# Nanobody variants against a phage SMI1/KNR4 family protein

The target is an SMI1/KNR4 family protein from Caudoviricetes, the tailed phages, and the sequence here may be a single domain of it. The site is built mostly from strands and loops, with aromatic and acidic side chains close together.

Target sequence: MTEEQFKEVSELIPNVYHELFECKEDIASRFEIPLSELEGLEILYAFYEYEDYSGSATVFYYDPKYQSYFEVRGGHCSCYGLEGQWEPEEIGFHTTFIEYIKRVNYKY

Starting nanobody (VHH): QVQLVESGGALVQPGGSLRLSCAASGFTFSIPIMRWYRQAPGKEREWVAGILPSSGDTSYEDSVKGRFTISRDDARNTVYLQMNSLKPEDTAVYYCAAASKGSPYGSEAKEYWGQGTQVTVSS

The two are predicted to dock like this:
């Protein structure tokens, strides 16, 4: 990701980690994946909240191998967690990613 | 059955041009993002260019910007890489690739690769 691209993302997403996610290791732990699977990924947004017996998570990241942006979403009831839900979906290149995050308008 | 077949690689002189083709078969309406990679002898495979299927939005590695152009012919299910102003450092095996579900760590992720086409830029 270029310095200019990083500045543009940082203006839209000033804080990366939210609620129950405090670091990259928390993402790996909660989704029950090896931390090595997150190696080299740039986490741009990570949100995980558990209220009223339900959990909700969203992760955006950039993968330099694909030069592309990805989204992972997870949700569960009180009986389960995020395990088995690491299913990245490709969003696209930088311009497409910027338009996507403006449209979905999460609290960043 | 998804197949990707590259063609068009050749030996050319510095400053020359080539057009690579990547013919795709077995894809359905939901064709993923298509990419070109290259691997020079003794180096790791590196990303070169990509193209989105619907909008036609493109992205390029910095060293090829302005020299290479990726394009798509939806009627032929073929992606092209027009390479102009070729340099000796562009010498590599060029691969086209697609991924069905993003990164290879997804539960239904599947990467499709061609067998590659050799480009050699030498006087």
């Amino acid at each position: 990701m270029t310095e200019e691209q990083f500045k543009e993302v940082s203006e839209l997403i000033p804080n990366v980690y939210h609620e129950l996610f405090e670091c990259k290791e928390d993402i790996a732990s909660r989704f029950e994946i090896p931390l090595s699977e997150l190696e080299g990924l740039e986490i741009l947004y990570a949100f995980y909240e558990y209220e009223d017996y339900s959990g909700s998570a969203t992760v955006f990241y950039y993968d330099p191998k694909y030069q592309s942006y990805f989204e992972v979403r997870g949700g569960h009831c009180s009986c389960y967690g995020l395990e088995g839900q690491w299913e990245p979906e490709e969003i696209g290149f930088h311009t497409t990613f910027i338009e996507y995050i403006k449209r979905v308008n999460y609290k960043y | 059955q998804v197949q990707l077949v590259e063609s068009g690689g050749a030996l050319v002189q510095p400053g020359g041009s080539l057009r690579l083709s990547c013919a795709a078969s077995g894809f359905t309406f939901s064709i993923p993002i298509m990419r070109w990679y290259r691997q020079a002898p003794g180096k790791e495979r590196e990303w070169v260019a990509g193209i989105l299927p619907s909008s036609g939005d493109t992205s390029y590695e910095d060293s090829v910007k302005g020299r290479f152009t990726i394009s798509r012919d939806d009627a032929r299910n073929t992606v092209y890489l027009q390479m102009n102003s070729l340099k000796p450092e562009d010498t590599a095996v060029y691969y086209c690739a697609a991924a069905s579900k993003g990164s290879p760590y997804g539960s239904e992720a599947k990467e499709y690769w061609g067998q590659g086409t050799q480009v050699t830029v030498s006087s």

Residues are numbered sequentially along each chain, not by an antibody scheme. Nothing here is measured: every structure and outcome is predicted.

At the start, binder R35 packs against target Y66, hydrogen-bonds to its backbone and forms a salt bridge with target E90. Binder I33, L52 and S59 gather around target F93, while binder E111 engages target K65 and Y66. Each design is made from and compared with the working design, the best ranked so far.

## 1. G50Q + G106K

G50Q + G106K ranks far worse than the start. Beforehand, G50 in CDR2 grazes target F93, and G106 in CDR3 grazes target W86, E87 and P88. The variant cannot be placed reliably on the target. Either site may need glycine's small size or backbone freedom.

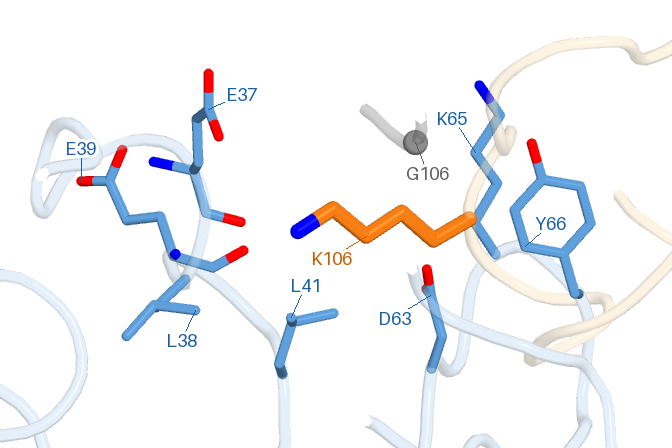
G106K laid onto the earlier pose near target E37, D63, K65 and Y66, with the old side chain gray, the new one orange and target residues blue. Dashes in these pictures mark polar contacts in a single prediction; the description keeps to bonds found in a majority of the models.

## 2. S59F + K101W + E111M

With S59F + K101W + E111M, the design ranks far worse. In the start, S59 rests on target F93, K101 brushes target E89, and E111 forms a salt bridge with target K65. Methionine cannot keep that charge pair, but no dependable pose emerges, and the two new aromatics could also be responsible.

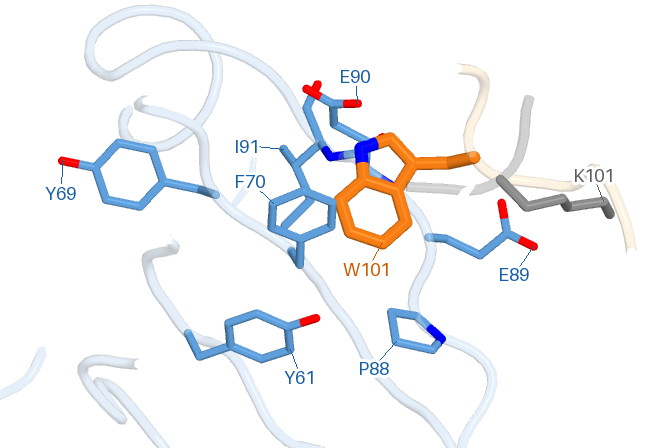
K101W laid onto the earlier pose, with target F70, P88, E89 and E90.

## 3. R35K + K101R + E111T

R35K + K101R + E111T ranks far worse, and its binding mode is unresolved. Lysine keeps the charge of R35 in CDR1 but lacks its flat, multiply hydrogen-bonding tip, which may matter between target Y66 and E90. Threonine also gives up the charge that E111 offers target K65.

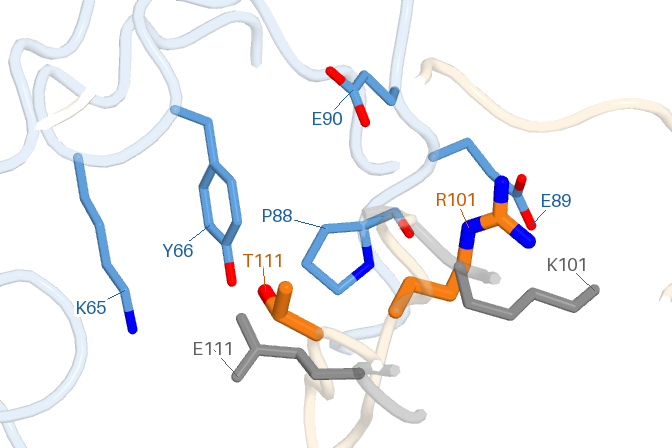
K101R + E111T laid onto the earlier pose, with target K65, Y66 and E89.

## 4. S59R + S103D

The pair S59R + S103D ranks far worse, so the start remains the working design. S59 lies against target F93, and S103 skims target F70 and P88. The new contacts are uncertain. Arginine may be too long beside F93, or aspartate may be repelled by the target's nearby glutamates.

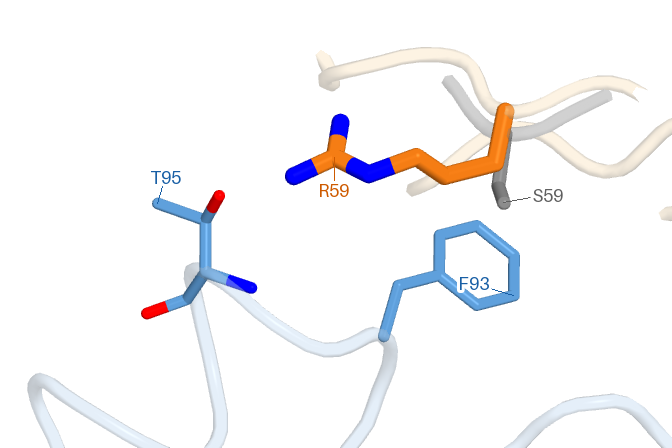
S59R laid onto the earlier pose, with target F93 and T95.

## 5. K101R + P104R

K101R + P104R ranks better and becomes the working design. In CDR3, P104 packs against target Y66, whereas R104 lies against target E87. R101 makes only glancing contact with target P88 and E89, much as lysine does with E89. Extra positive charge plausibly suits this acidic stretch, though neither edit is tested alone.

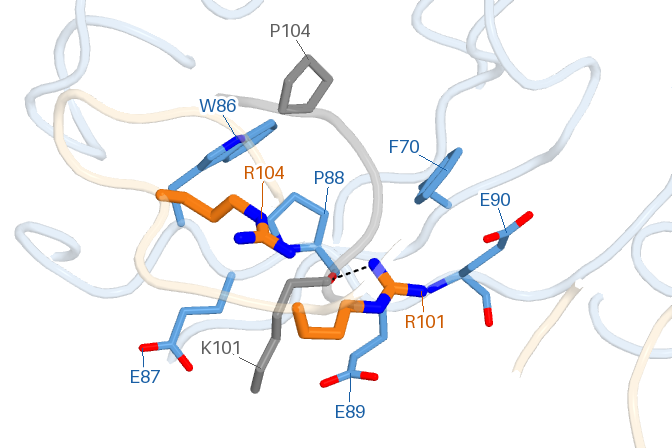
P104R + K101R, with the old binder laid onto the new pose beside target E87, P88 and E89.

## 6. I33V + E108R

Adding I33V + E108R gives a better rank, and both edits carry forward. In CDR1, the smaller valine keeps isoleucine's packing against target E90. In CDR3, E108 has no lasting contact, while R108 just reaches E37 on a target helix. Reversing that charge may ease repulsion from the acidic target, but the valine could contribute too.

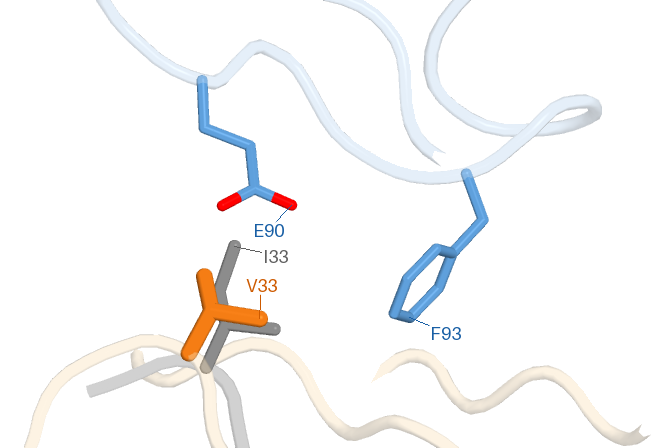
I33V beside target E90 and F93.

## 7. A99W + R108K

A99W + R108K ranks far worse than the working design. A99 in CDR3 packs against target Y66, and tryptophan extends that contact to target F70 and P88. K108 loses arginine's faint contact with target E37. Broader packing is no guarantee of a better design, and the large ring may strain the surrounding fit.

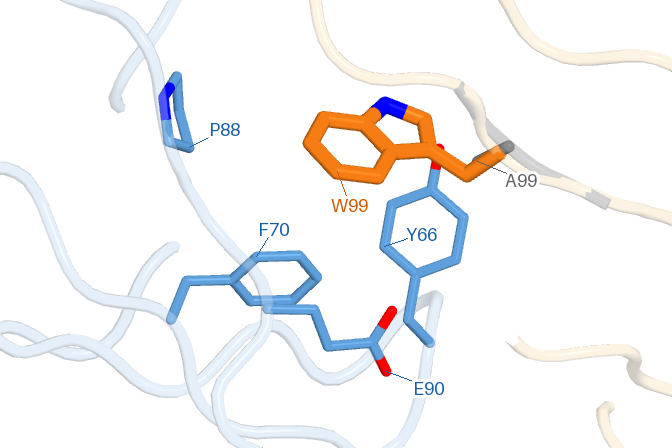
A99W among target Y66, F70, P88 and E90.

## 8. V33R + R104S

The design with V33R + R104S ranks far worse. Before the edits, V33 packs against target E90, and R104 by now only skirts target G84 and E87. Arginine might seem a natural partner for E90, yet the variant has no trustworthy pose. One possibility is that R33 crowds binder R35, which already pairs with that glutamate.

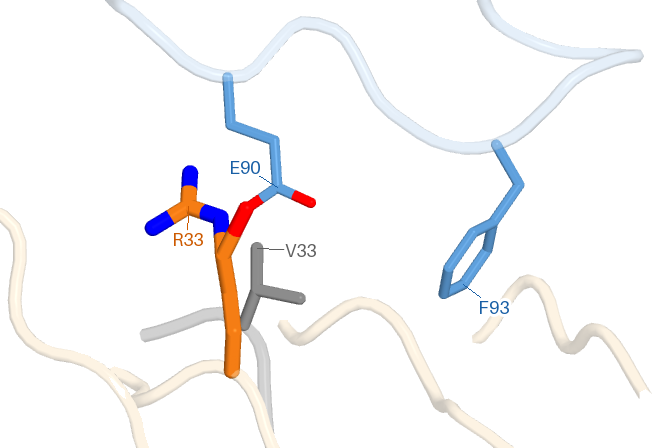
V33R beside target E90 and F93.

## 9. R101F + R108H + A109G

R101F + R108H + A109G ranks far better, and all three edits join the working design. Going in, R101 has salt bridges to target E87 and E89. F101 trades them for packing against target Y66 and F70. H108 turns a marginal contact with target E37 into packing and a hydrogen bond, while position 109 has no stable contact before or after. Binder G102 also gains a backbone-to-backbone hydrogen bond with target P88.

Covering aromatic surface may be worth more here than salt bridges, which compete with water. The credit, however, belongs to the three edits together.

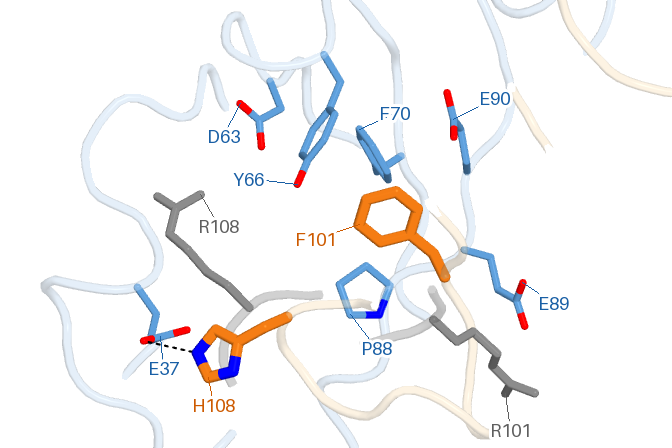
R101F + R108H with target E37, Y66, F70 and E89.

## 10. G50Y + F101K

G50Y + F101K ranks far worse and yields no credible complex. Lysine removes the ring that lies against target Y66 and F70, while tyrosine adds bulk where G50 sits near target F93. The start has a defined pose with K101, which casts suspicion on the tyrosine for the loss of one here.

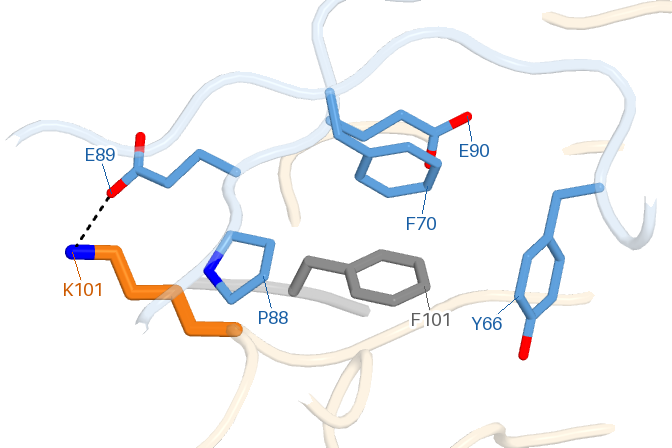
F101K with target Y66, F70, P88 and E89.

## 11. G102L + S103Y

With G102L + S103Y, the rank is worse. G102's backbone bond to target P88 disappears, as do S103's light contacts with target E87 and E89, and neither new residue settles on the target. Binder H108 loses its hydrogen bond to target E37, although S107 now bonds to E37 and V33 reaches target F93. Glycine may permit a CDR3 shape that leucine disfavors.

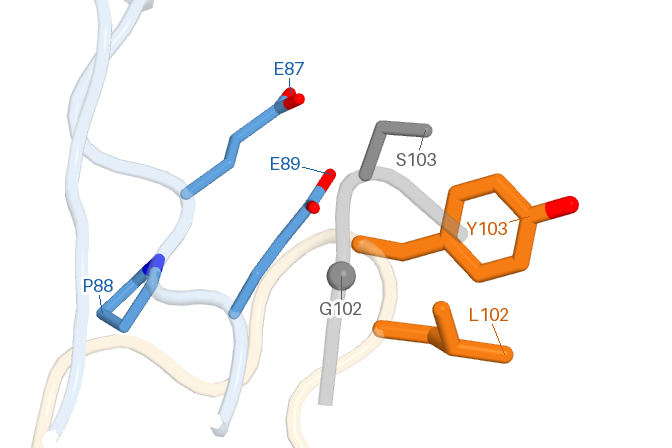
G102L + S103Y beside target E87, P88 and E89.

## 12. R35Y + G102A + S103K

R35Y + G102A + S103K ranks far worse. Y35 packs against target Y66 and F93 but lacks arginine's salt bridge and backbone bond, and A102 loses the bond to target P88. Binder L52 leaves target T96, and H108 no longer bonds to target E37. New hydrogen bonds, from K103 to the backbone of target G84 and from S107 to target E37, apparently cannot compensate.

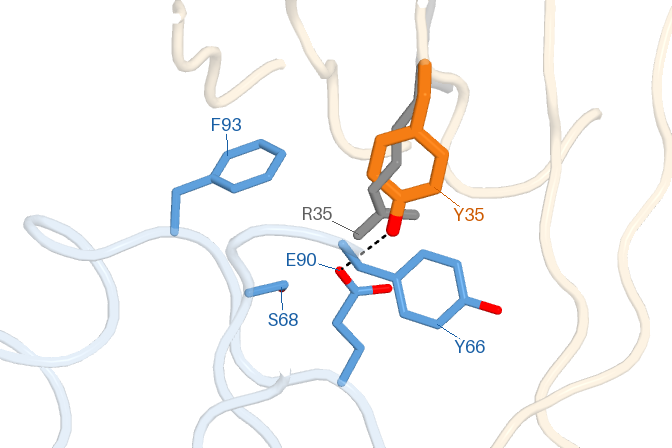
R35Y among target Y66, S68, E90 and F93.

## 13. R35V + I51M

The combination R35V + I51M ranks far worse. V35 scarcely reaches target Y66, and position 51 in CDR2 only grazes target F93 with either side chain. The nanobody shifts, bringing V33 onto target Y66 and L52 onto target E90, and losing the bonds to target P88 and E37. This suggests that R35 helps set the position of the whole binder.

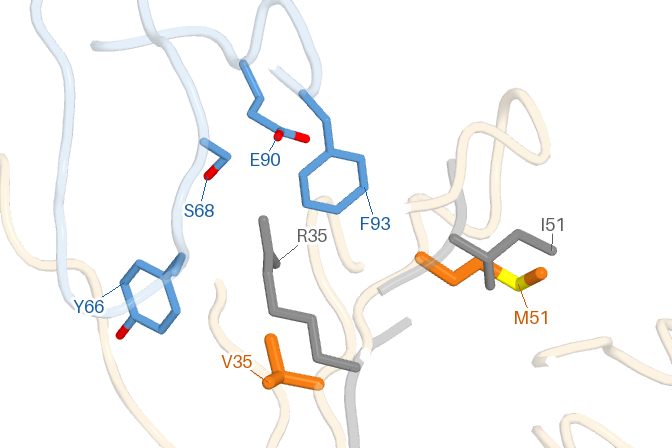
R35V + I51M with target Y66, E90 and F93.

## 14. G50F + L52I + H108K

G50F + L52I + H108K ranks far worse, with no reliable placement. In the working design, L52 covers target G92, F93 and T96, G50 lies near F93, and H108 bonds to target E37. Added bulk or altered branching in CDR2 could spoil the fit, as could losing the histidine.

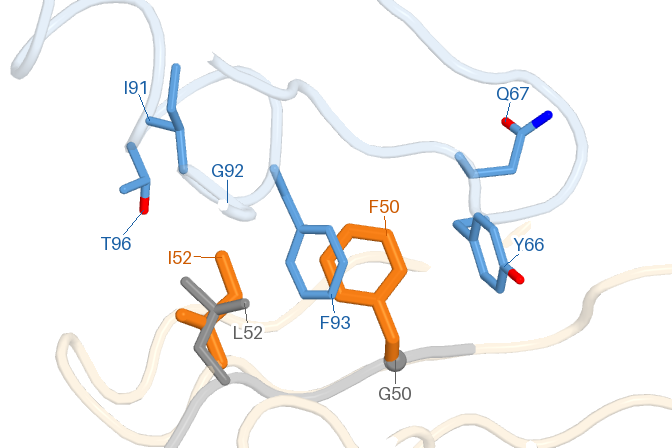
L52I + G50F laid onto the earlier pose, with target G92, F93 and T96.

## 15. V33H + A99H + G102N

After V33H + A99H + G102N, the design ranks far worse. Both histidines keep the earlier packing and add hydrogen bonds, H33 to target E90 and H99 to target Y66. However, binder R35 loses its salt bridge to E90, N102 lacks the bond to target P88, and H108 loses its bond to target E37. The new polar contacts seem to displace more useful ones.

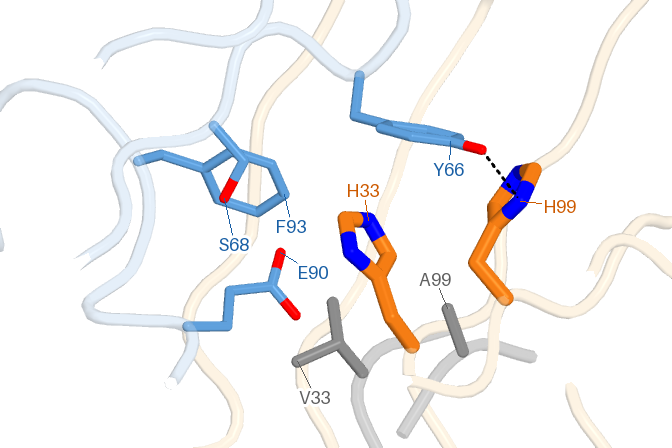
V33H + A99H with target Y66, E90 and F93.

## 16. R35K + S59A + G102N

R35K + S59A + G102N ranks far worse. The edits replace the residues that bridge target Y66 and E90, rest on target F93 and bond to target P88, respectively. The modelled complex is too uncertain to show which change matters most.

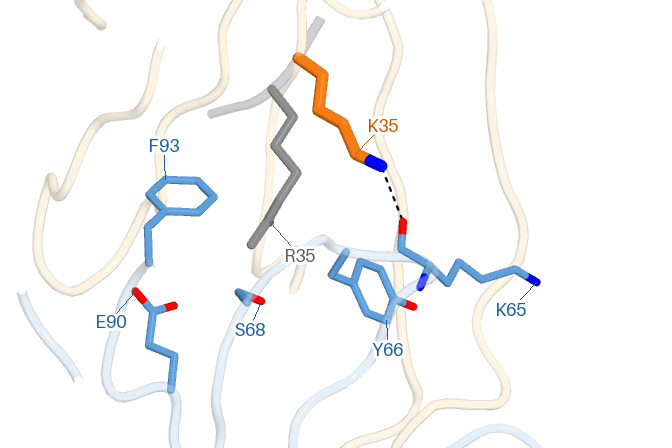
R35K among target K65, Y66, E90 and F93.

## 17. R35T + I51V + L52K

The design carrying R35T + I51V + L52K ranks far worse, and its orientation is unclear. Threonine cannot reproduce R35's salt bridge with target E90, and lysine puts a charge where L52 covers target F93. Either seems a likelier cause than trimming I51, which hardly meets the target.

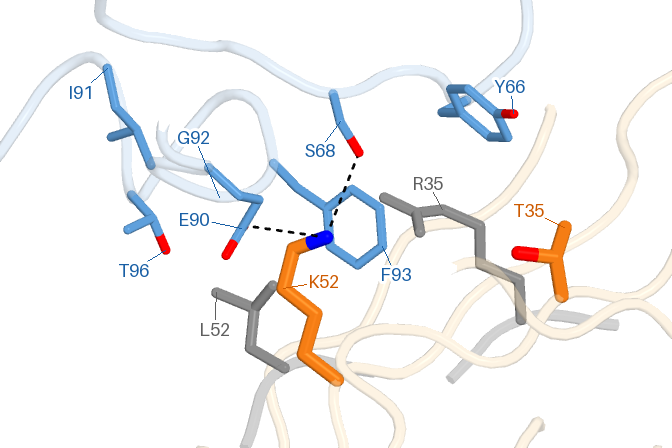
L52K + R35T with target Y66, E90, F93 and T96.

## What the predictions favor

Design 9 is the best overall, ranking far better than the start with a confidently predicted interface. Relative to the start, it carries I33V + K101F + P104R + E108H + A109G.

Final nanobody: QVQLVESGGALVQPGGSLRLSCAASGFTFSIPVMRWYRQAPGKEREWVAGILPSSGDTSYEDSVKGRFTISRDDARNTVYLQMNSLKPEDTAVYYCAAASFGSRYGSHGKEYWGQGTQVTVSS

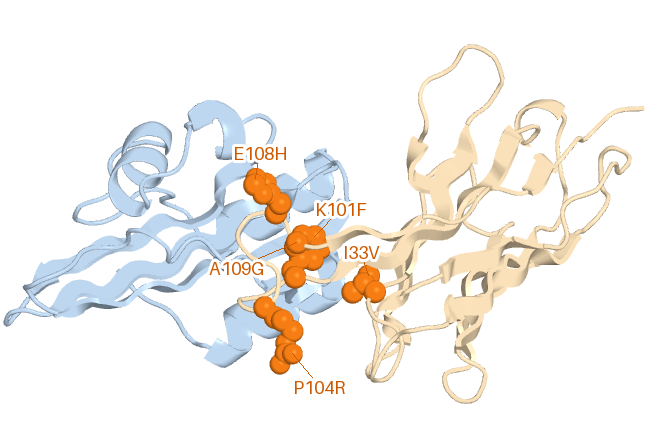
The whole final complex, with the target pale blue, the binder pale orange and side chains that differ from the start as orange spheres.

The predictions favor a binder organized around target Y66 and E90. Binder R35 bridges the two, with compact V33 against E90 and small A99 against Y66. An aromatic ring at binder 101 covers target Y66 and F70, and an acid at 111 pairs with target K65. From the framework, Y37 bonds to the backbone of target K65 and W47 packs against target Q67, though neither is varied.

Around target F93 and T96, the favored CDR2 has glycine at 50, leucine at 52, a hydrogen-bonding aspartate at 57 and serine at 59. In CDR3, glycine at 102 accompanies the backbone bond to target P88, and histidine at 108 engages target E37.

Designs rank worse whenever they replace binder R35, L52, S59, G102 or E111, enlarge G50 or A99, or put a large polar residue at 33. Because edits always come in groups, these are patterns rather than isolated effects. They suggest that positive charge alone does not satisfy this acidic target, and that new contacts are best avoided when they cost the existing bonds to target E90, P88 and E37.